# Mutating a minibinder against a VOC domain protein

The target was a VOC domain-containing protein, or possibly one domain of it. Its binding site spanned strands and loops bearing several aromatic side chains.

Target sequence: MPFKPAGYTTVSPYLIVDGASRTIDFLTRVLGATELRRFPDGQGKLMHSEVRIGDTVVMIADGAEGWPPIPAHVHVYVEDVDATFKLALESGATAVQEPTKKDDPDKRGGIKDAGGTTWWIATKVE

Starting minibinder, 64 residues: GERTFKKVSVERDGNTINYYAAKDADDALARVVDPKGRMVEPPRAVPYEDLPEEVLERIREALQ

Predicted structure:
Amino acid sequence: MPFKPAGYTTVSPYLIVDGASRTIDFLTRVLGATELRRFPDGQGKLMHSEVRIGDTVVMIADGAEGWPPIPAHVHVYVEDVDATFKLALESGATAVQEPTKKDDPDKRGGIKDAGGTTWWIATKVE
Amino acid sequence: GERTFKKVSVERDGNTINYYAAKDADDALARVVDPKGRMVEPPRAVPYEDLPEEVLERIREALQ
Repeated sequence: MPFKPAGYTTVSPYLIVDGASRTIDFLTRVLGATELRRFPDGQGKLMHSEVRIGDTVVMIADGAEGWPPIPAHVHVYVEDVDATFKLALESGATAVQEPTKKDDPDKRGGIKDAGGTTWWIATKVE
Repeated sequence: GERTFKKVSVERDGNTINYYAAKDADDALARVVDPKGRMVEPPRAVPYEDLPEEVLERIREALQ
């Protein structure tokens, strides 16, 4: 028997955010996330949720007693960093860094979503 | 709308396991809390087929 259930990835970030439903909507629109499941508390918050972005399962929950929101940084490769950055801003994120090509093969930018997570988005262009 | 989850609680080793289930969800959510109501581990989704039989029966009753 596999040690890990089918449909999960070996590593999953667990994002504890302010506004988990809003975060899922943002990720669905901007990063093509597919919602796997959600567990609402009936008061407008999510006790737990799971989405898939590319080949990775990301877990998302609203803060709770003893489990406060924690700002996270996540790096993600996308097919077109310029398009993704623009769509993120149109979807309510704020710019942290405009997509820029530096000394490595990546063109990279940064955005912060409304739930407090910073997404470093990159496309390998070389 | 938003799916309404019913809670079924089981005492275990001084903590409480809260199982949240809904008719049209494929999994229950398990949350383990200490006597002060603080989570002591990450929540986990549990397929209904993996739940203890006594928990599953109580969930079925709660969802009727």

Every structure and binding effect described here was predicted by computation, and none was measured in a laboratory.

At the start, binder L29 rested against target F39, M47 and H48. Around it, binder F5 and A45 met target F39, while binder Y20 and R31 met target M47. A binder loop lay along target W67. Each mutant was made from the template, meaning the best design so far.

## E to D at position 2, F to M at 5, P to H at 43

As a variant of the template, this mutant was predicted to be a weaker binder. Binder E2 had rested on target P40, F5 on target F39 and P40, and P43 on target Y14 and H48. The mutant could not be placed reliably. Losing the aromatic ring at position 5 may have hurt, but the mutations could not be separated.

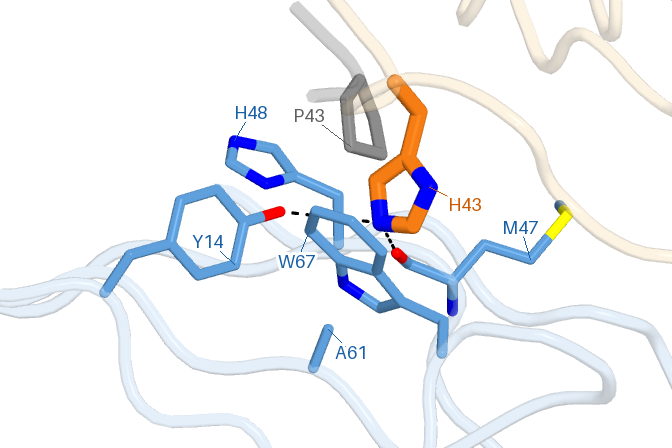
P to H at position 43 near target Y14, H48 and W67, with the old side chain gray, the new one orange and target residues blue. Throughout, dashed lines are the polar contacts of just the one model drawn; a bond that most other predictions lack is treated as absent in the text.

## Y to L at position 20

This mutant was expected to bind far less strongly. Y20, on the binder's second strand, had leaned against target M47, and leucine gave no dependable complex. Methionine often sits well against aromatic rings, so a smaller, branched side chain may have been a poor substitute.

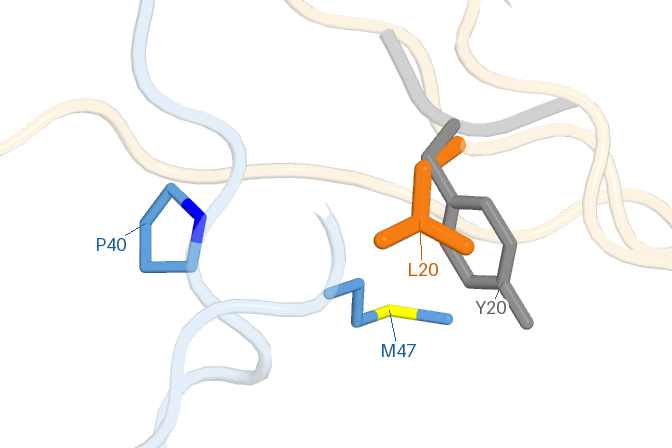
Y to L at position 20, with target P40 and M47.

## E to S at position 41

This version was modelled as a stronger binder than the template, and replaced it. Both glutamate and serine only grazed target W67, while binder P43 lost its packing against target Y14 and H48. Those contacts did not explain the gain.

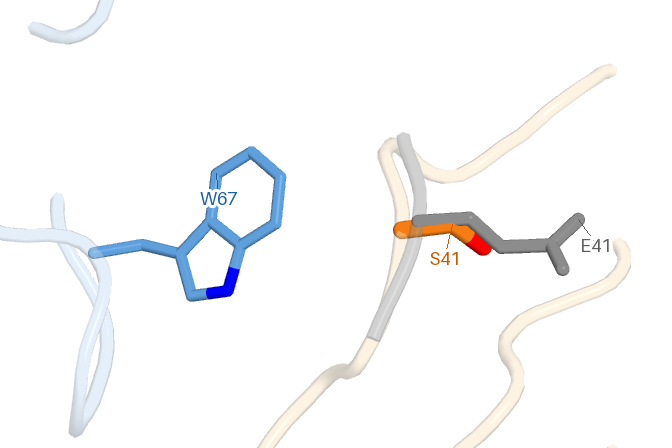
E to S at position 41, with target W67.

## R to K at position 3, L to Q at 29, R to H at 31 and 38

Against the new template, this mutant was a far weaker binder in the predictions, with no trustworthy placement. Binder R3 and R38 had only brushed target P40 and E65, respectively, whereas L29 and R31 had both pressed on target M47. Putting polar glutamine into that largely hydrophobic patch was one plausible cause.

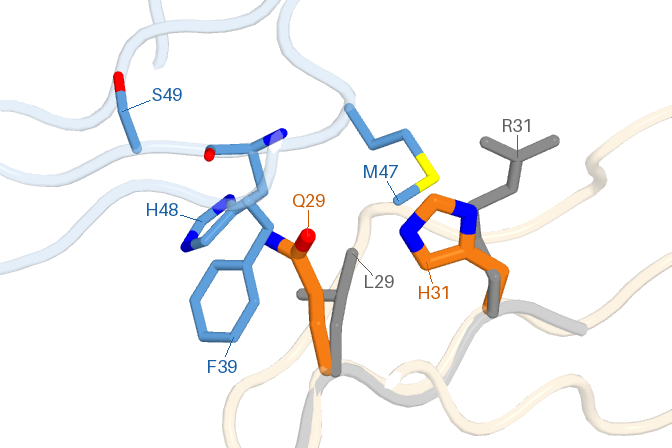
L to Q at position 29 and R to H at 31, overlaid on the earlier pose, with target F39, M47 and H48.

## S to P at position 41

The proline mutant was predicted to bind far less strongly. Binder S41 had hardly met target W67, yet no reliable complex emerged after the mutation. Proline restricts the backbone and lacks an amide hydrogen, so it may have distorted a loop that already held prolines at positions 42 and 43.

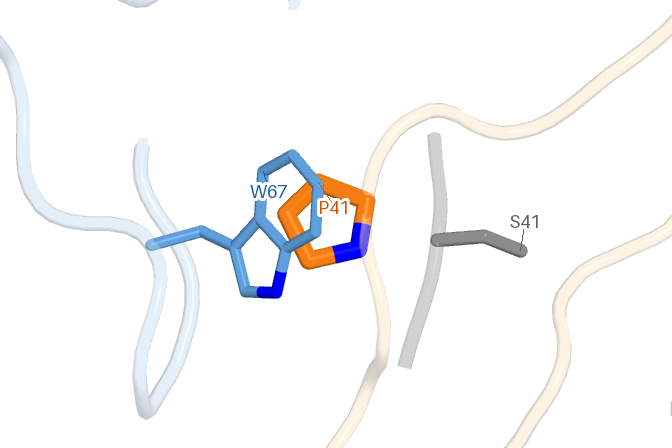
S to P at position 41, overlaid on the earlier pose, with target W67.

## E to Q at position 2, F to W at 5, D to H at 27, R to F at 38

This combination was computed to be a far weaker binder than the template, and its placement was uncertain. Binder D27 had formed a salt bridge with target R37, and binder E2 and F5 had covered target P40. Binder R38 had only skimmed target E65. Removing the bridge's negative charge or enlarging the ring at position 5 could each have contributed.

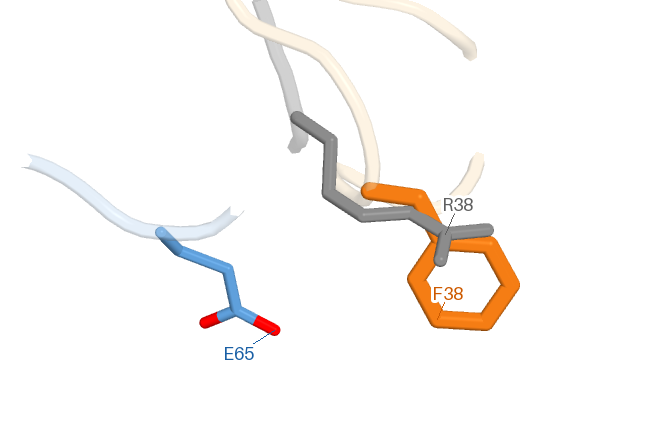
R to F at position 38, overlaid on the earlier pose, with target E65.

## L to F at position 29

As a variant of the template, this mutant was predicted to be a much weaker binder. Leucine had nestled against target F39, M47 and H48, while phenylalanine yielded no convincing arrangement. Both are hydrophobic, which suggested that size and shape mattered here too.

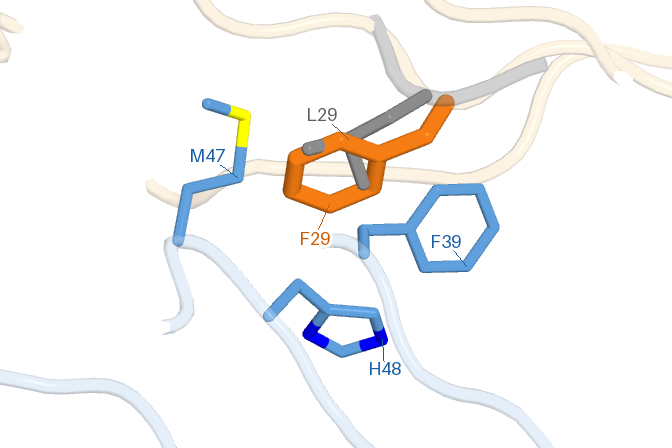
L to F at position 29, with target F39, M47 and H48.

## A to H at position 45

The histidine mutant was expected to bind far less strongly. A45, on the binder's fourth strand, had set its methyl group against target F39. The new contacts were uncertain, but there may have been too little room for a larger, polar ring.

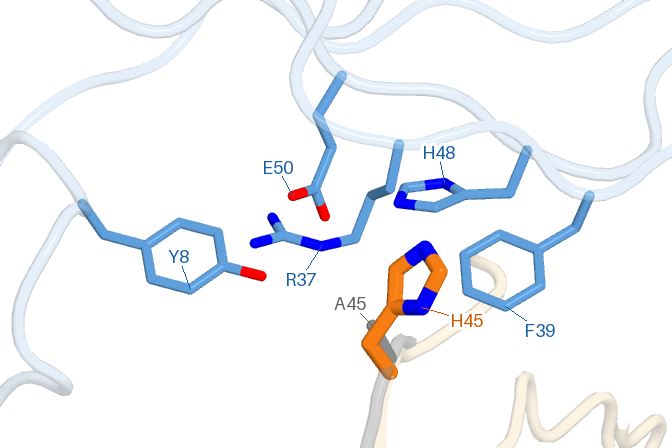
A to H at position 45, overlaid on the earlier pose, with target R37, F39, H48 and E50.

## R to K at position 31

This version was modelled as a far weaker binder than the template, without a reliable bound structure. Binder R31 had lain against target M47. Since lysine kept the positive charge, arginine's longer reach or flat guanidinium group may have been what counted.

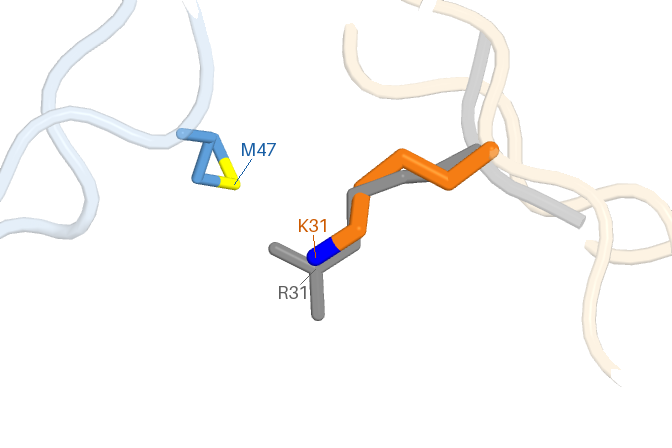
R to K at position 31, with target M47.

## M to Q at position 39

Relative to the template, this mutant was a stronger predicted binder, and it was carried forward. Like methionine, glutamine lay against target W67 and hydrogen-bonded to it through the binder's backbone. A polar side chain of similar length may have suited this loop, though the unchanged contacts left the reason open.

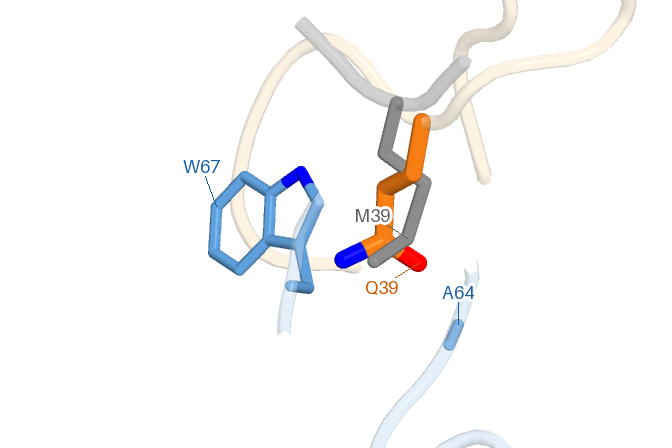
M to Q at position 39, with target A64 and W67.

## F to Y at position 5, L to M at 29, R to A at 31, Q to K at 39

This mutant was predicted to bind far less strongly and could not be positioned with confidence. Binder F5 and L29 had both met target F39, and binder Q39 had met target W67. Binder R31 by now only brushed target M47. With both parts of the site affected, no single mutation could be blamed.

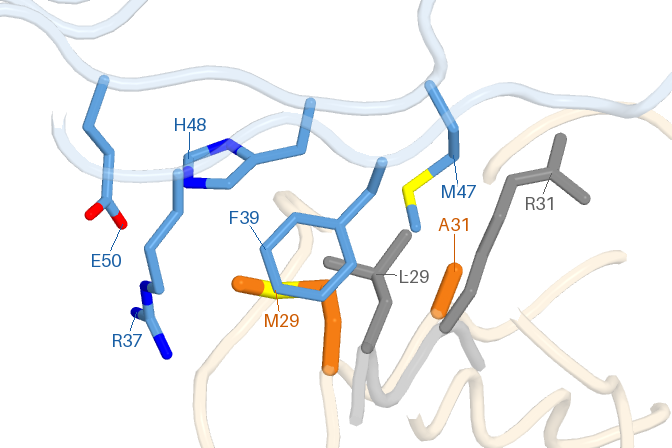
L to M at position 29 and R to A at 31, with target F39, M47 and H48.

## D to Y at position 27, A to L at 28, P to A at 42, P to V at 43

This combination was computed to be a much weaker binder than the template, with no dependable complex. It removed the charge that paired with target R37 and binder P42's ring, which had rested on target W67. Either loss may have mattered. Binder A28 and P43 had made only faint contact.

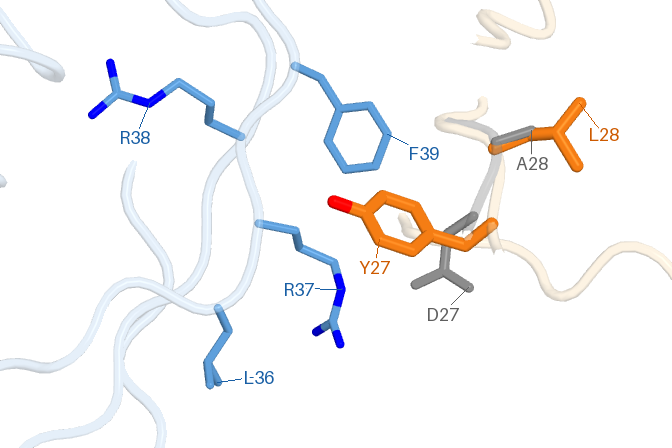
D to Y at position 27 and A to L at 28, overlaid on the earlier pose, with target R37 and F39.

## R to L at position 3, A to L at 28, P to A at 43, R to M at 44

As a variant of the template, this mutant was predicted to be a stronger binder, and all four mutations were kept. Binder positions 3 and 28 still only grazed the target, and 44 made no lasting contact. A43, however, gained a hydrogen bond from its backbone to target Y14.

Nearby, binder R38 settled against target G66, and binder Q39 exchanged its hydrogen bond to target W67 for a backbone-to-backbone bond with target E65. Replacing proline frees an amide hydrogen and may have let the loop fit better, although that mutation was never tested alone.

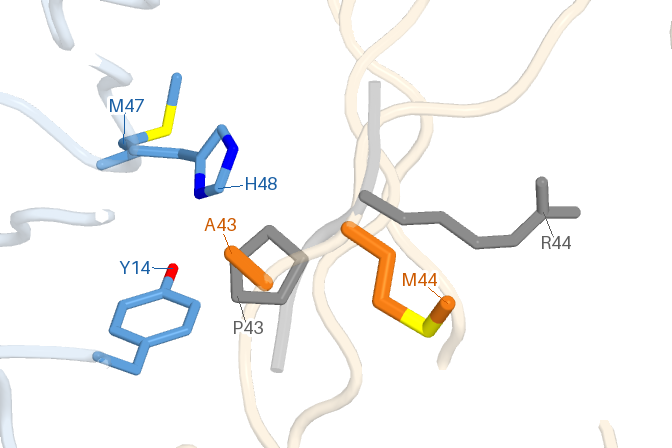
P to A at position 43 and R to M at 44, with target Y14, M47 and H48.

## T to V at position 4, K to E at 23, D to G at 24

This mutant was expected to bind more strongly and became the template. None of these binder loop positions touched the target consistently, before or after. Any benefit was presumably indirect, perhaps through the binder's own fold.

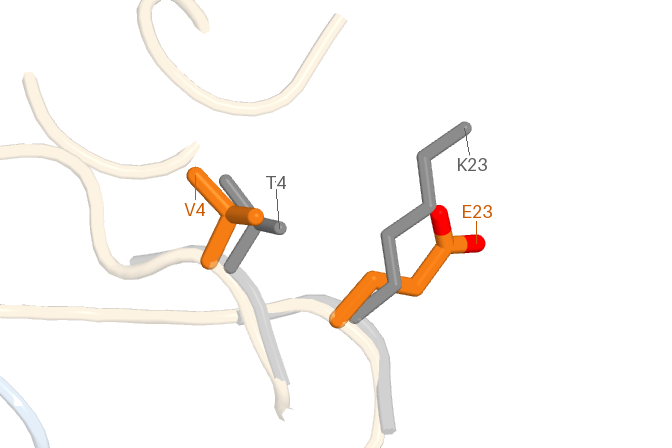
T to V at position 4 and K to E at 23, with no target residue close enough to draw.

## L to M at position 28

The methionine version was modelled as a weaker binder than the template. Both side chains only skimmed target F39, so the contacts offered no explanation. Leucine stayed.

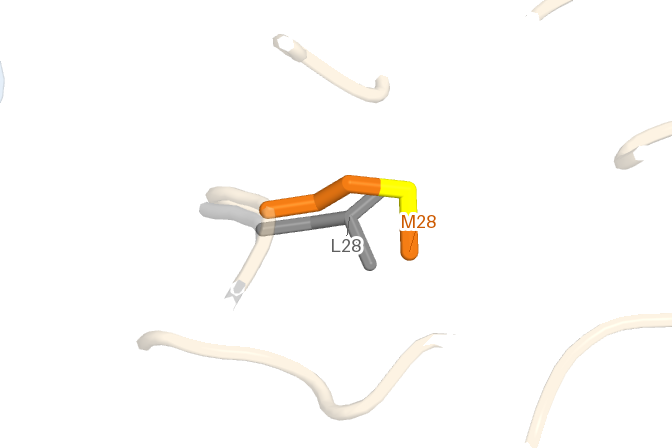
L to M at position 28, with no target residue close enough to draw.

## E to D at position 2, L to V at 29, R to K at 31, S to E at 41

Compared with the template, this mutant was a far weaker predicted binder. The shorter D2 lost hold of target P40, and V29 kept target F39 and M47 but lost H48. Binder K31 still met target M47, and E41 grazed target W67. Shortened side chains may have cost packing, but earlier single mutations had also favored arginine over lysine at 31 and serine over glutamate at 41.

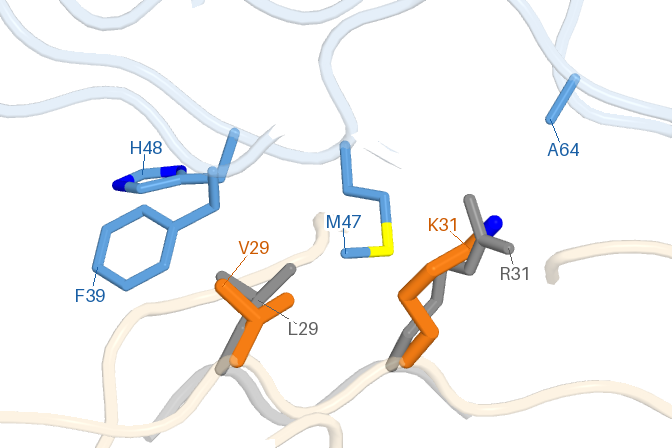
L to V at position 29 and R to K at 31, with target F39, M47 and H48.

## E to R at position 2, R to K at 38, A to S at 43

This mutant was predicted to bind less strongly. Binder K38 lay against target E65 and G66, as arginine had. S43 kept the backbone hydrogen bonds that alanine by then made to target Y14 and H48, and both S43 and binder R31 gained bonds to the backbone of target M47.

However, binder position 2 lost its contact with target P40, and binder P42 came off target Y14. The lost packing may have outweighed the added hydrogen bonds.

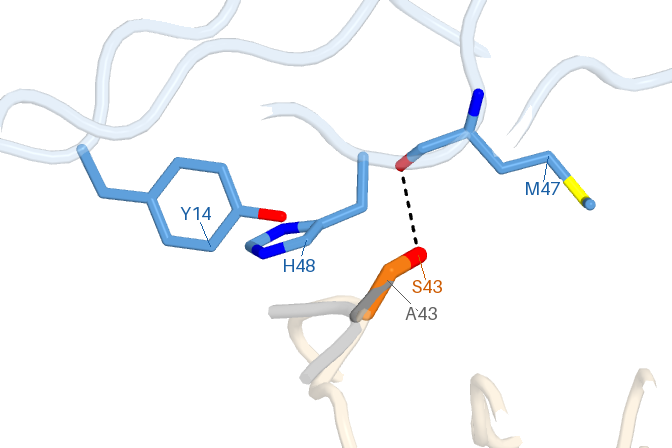
A to S at position 43, with target Y14, M47 and H48.

## The final design

The best design was the template that emerged from the mutations at positions 4, 23 and 24. It carried L3, V4, E23, G24, L28, Q39, S41, A43 and M44, and was predicted to bind far more strongly than the starting design, with a confidently modelled interface.

Final sequence: GELVFKKVSVERDGNTINYYAAEGADDLLARVVDPKGRQVSPAMAVPYEDLPEEVLERIREALQ

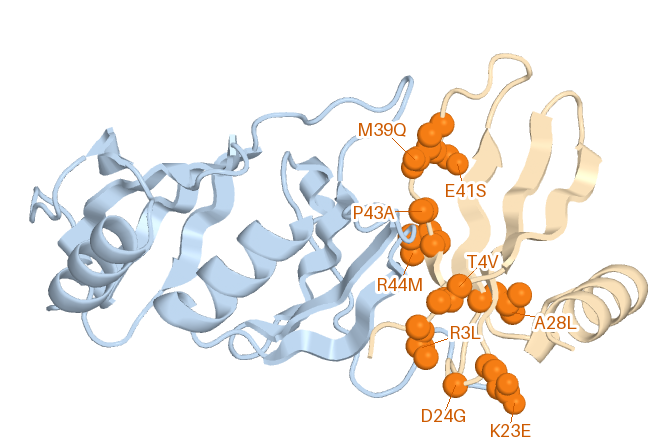
The final complex, with the target pale blue, the binder pale orange and side chains that differ from the start as orange spheres.

## What this target wants from a binder

The predictions favored a closely fitted surface over target F39, M47 and H48: leucine at binder position 29, aromatic tyrosine at 20, arginine at 31 and small alanine at 45. A single mutation at each was very costly. They also favored keeping binder E2 and F5 against target P40 and acidic D27 opposite target R37, though that evidence came only from combined mutations.

Along target Y14 and E65 to W67, the preferred binder loop had R38 and P42 for packing, polar Q39, small S41, and A43 with its backbone available for hydrogen bonding.

The predictions argued against extra bulk at binder positions 29 and 45, proline at 41 and methionine at 28. They also cautioned against assuming that a side chain with the same charge or hydrophobic character would fit equally well.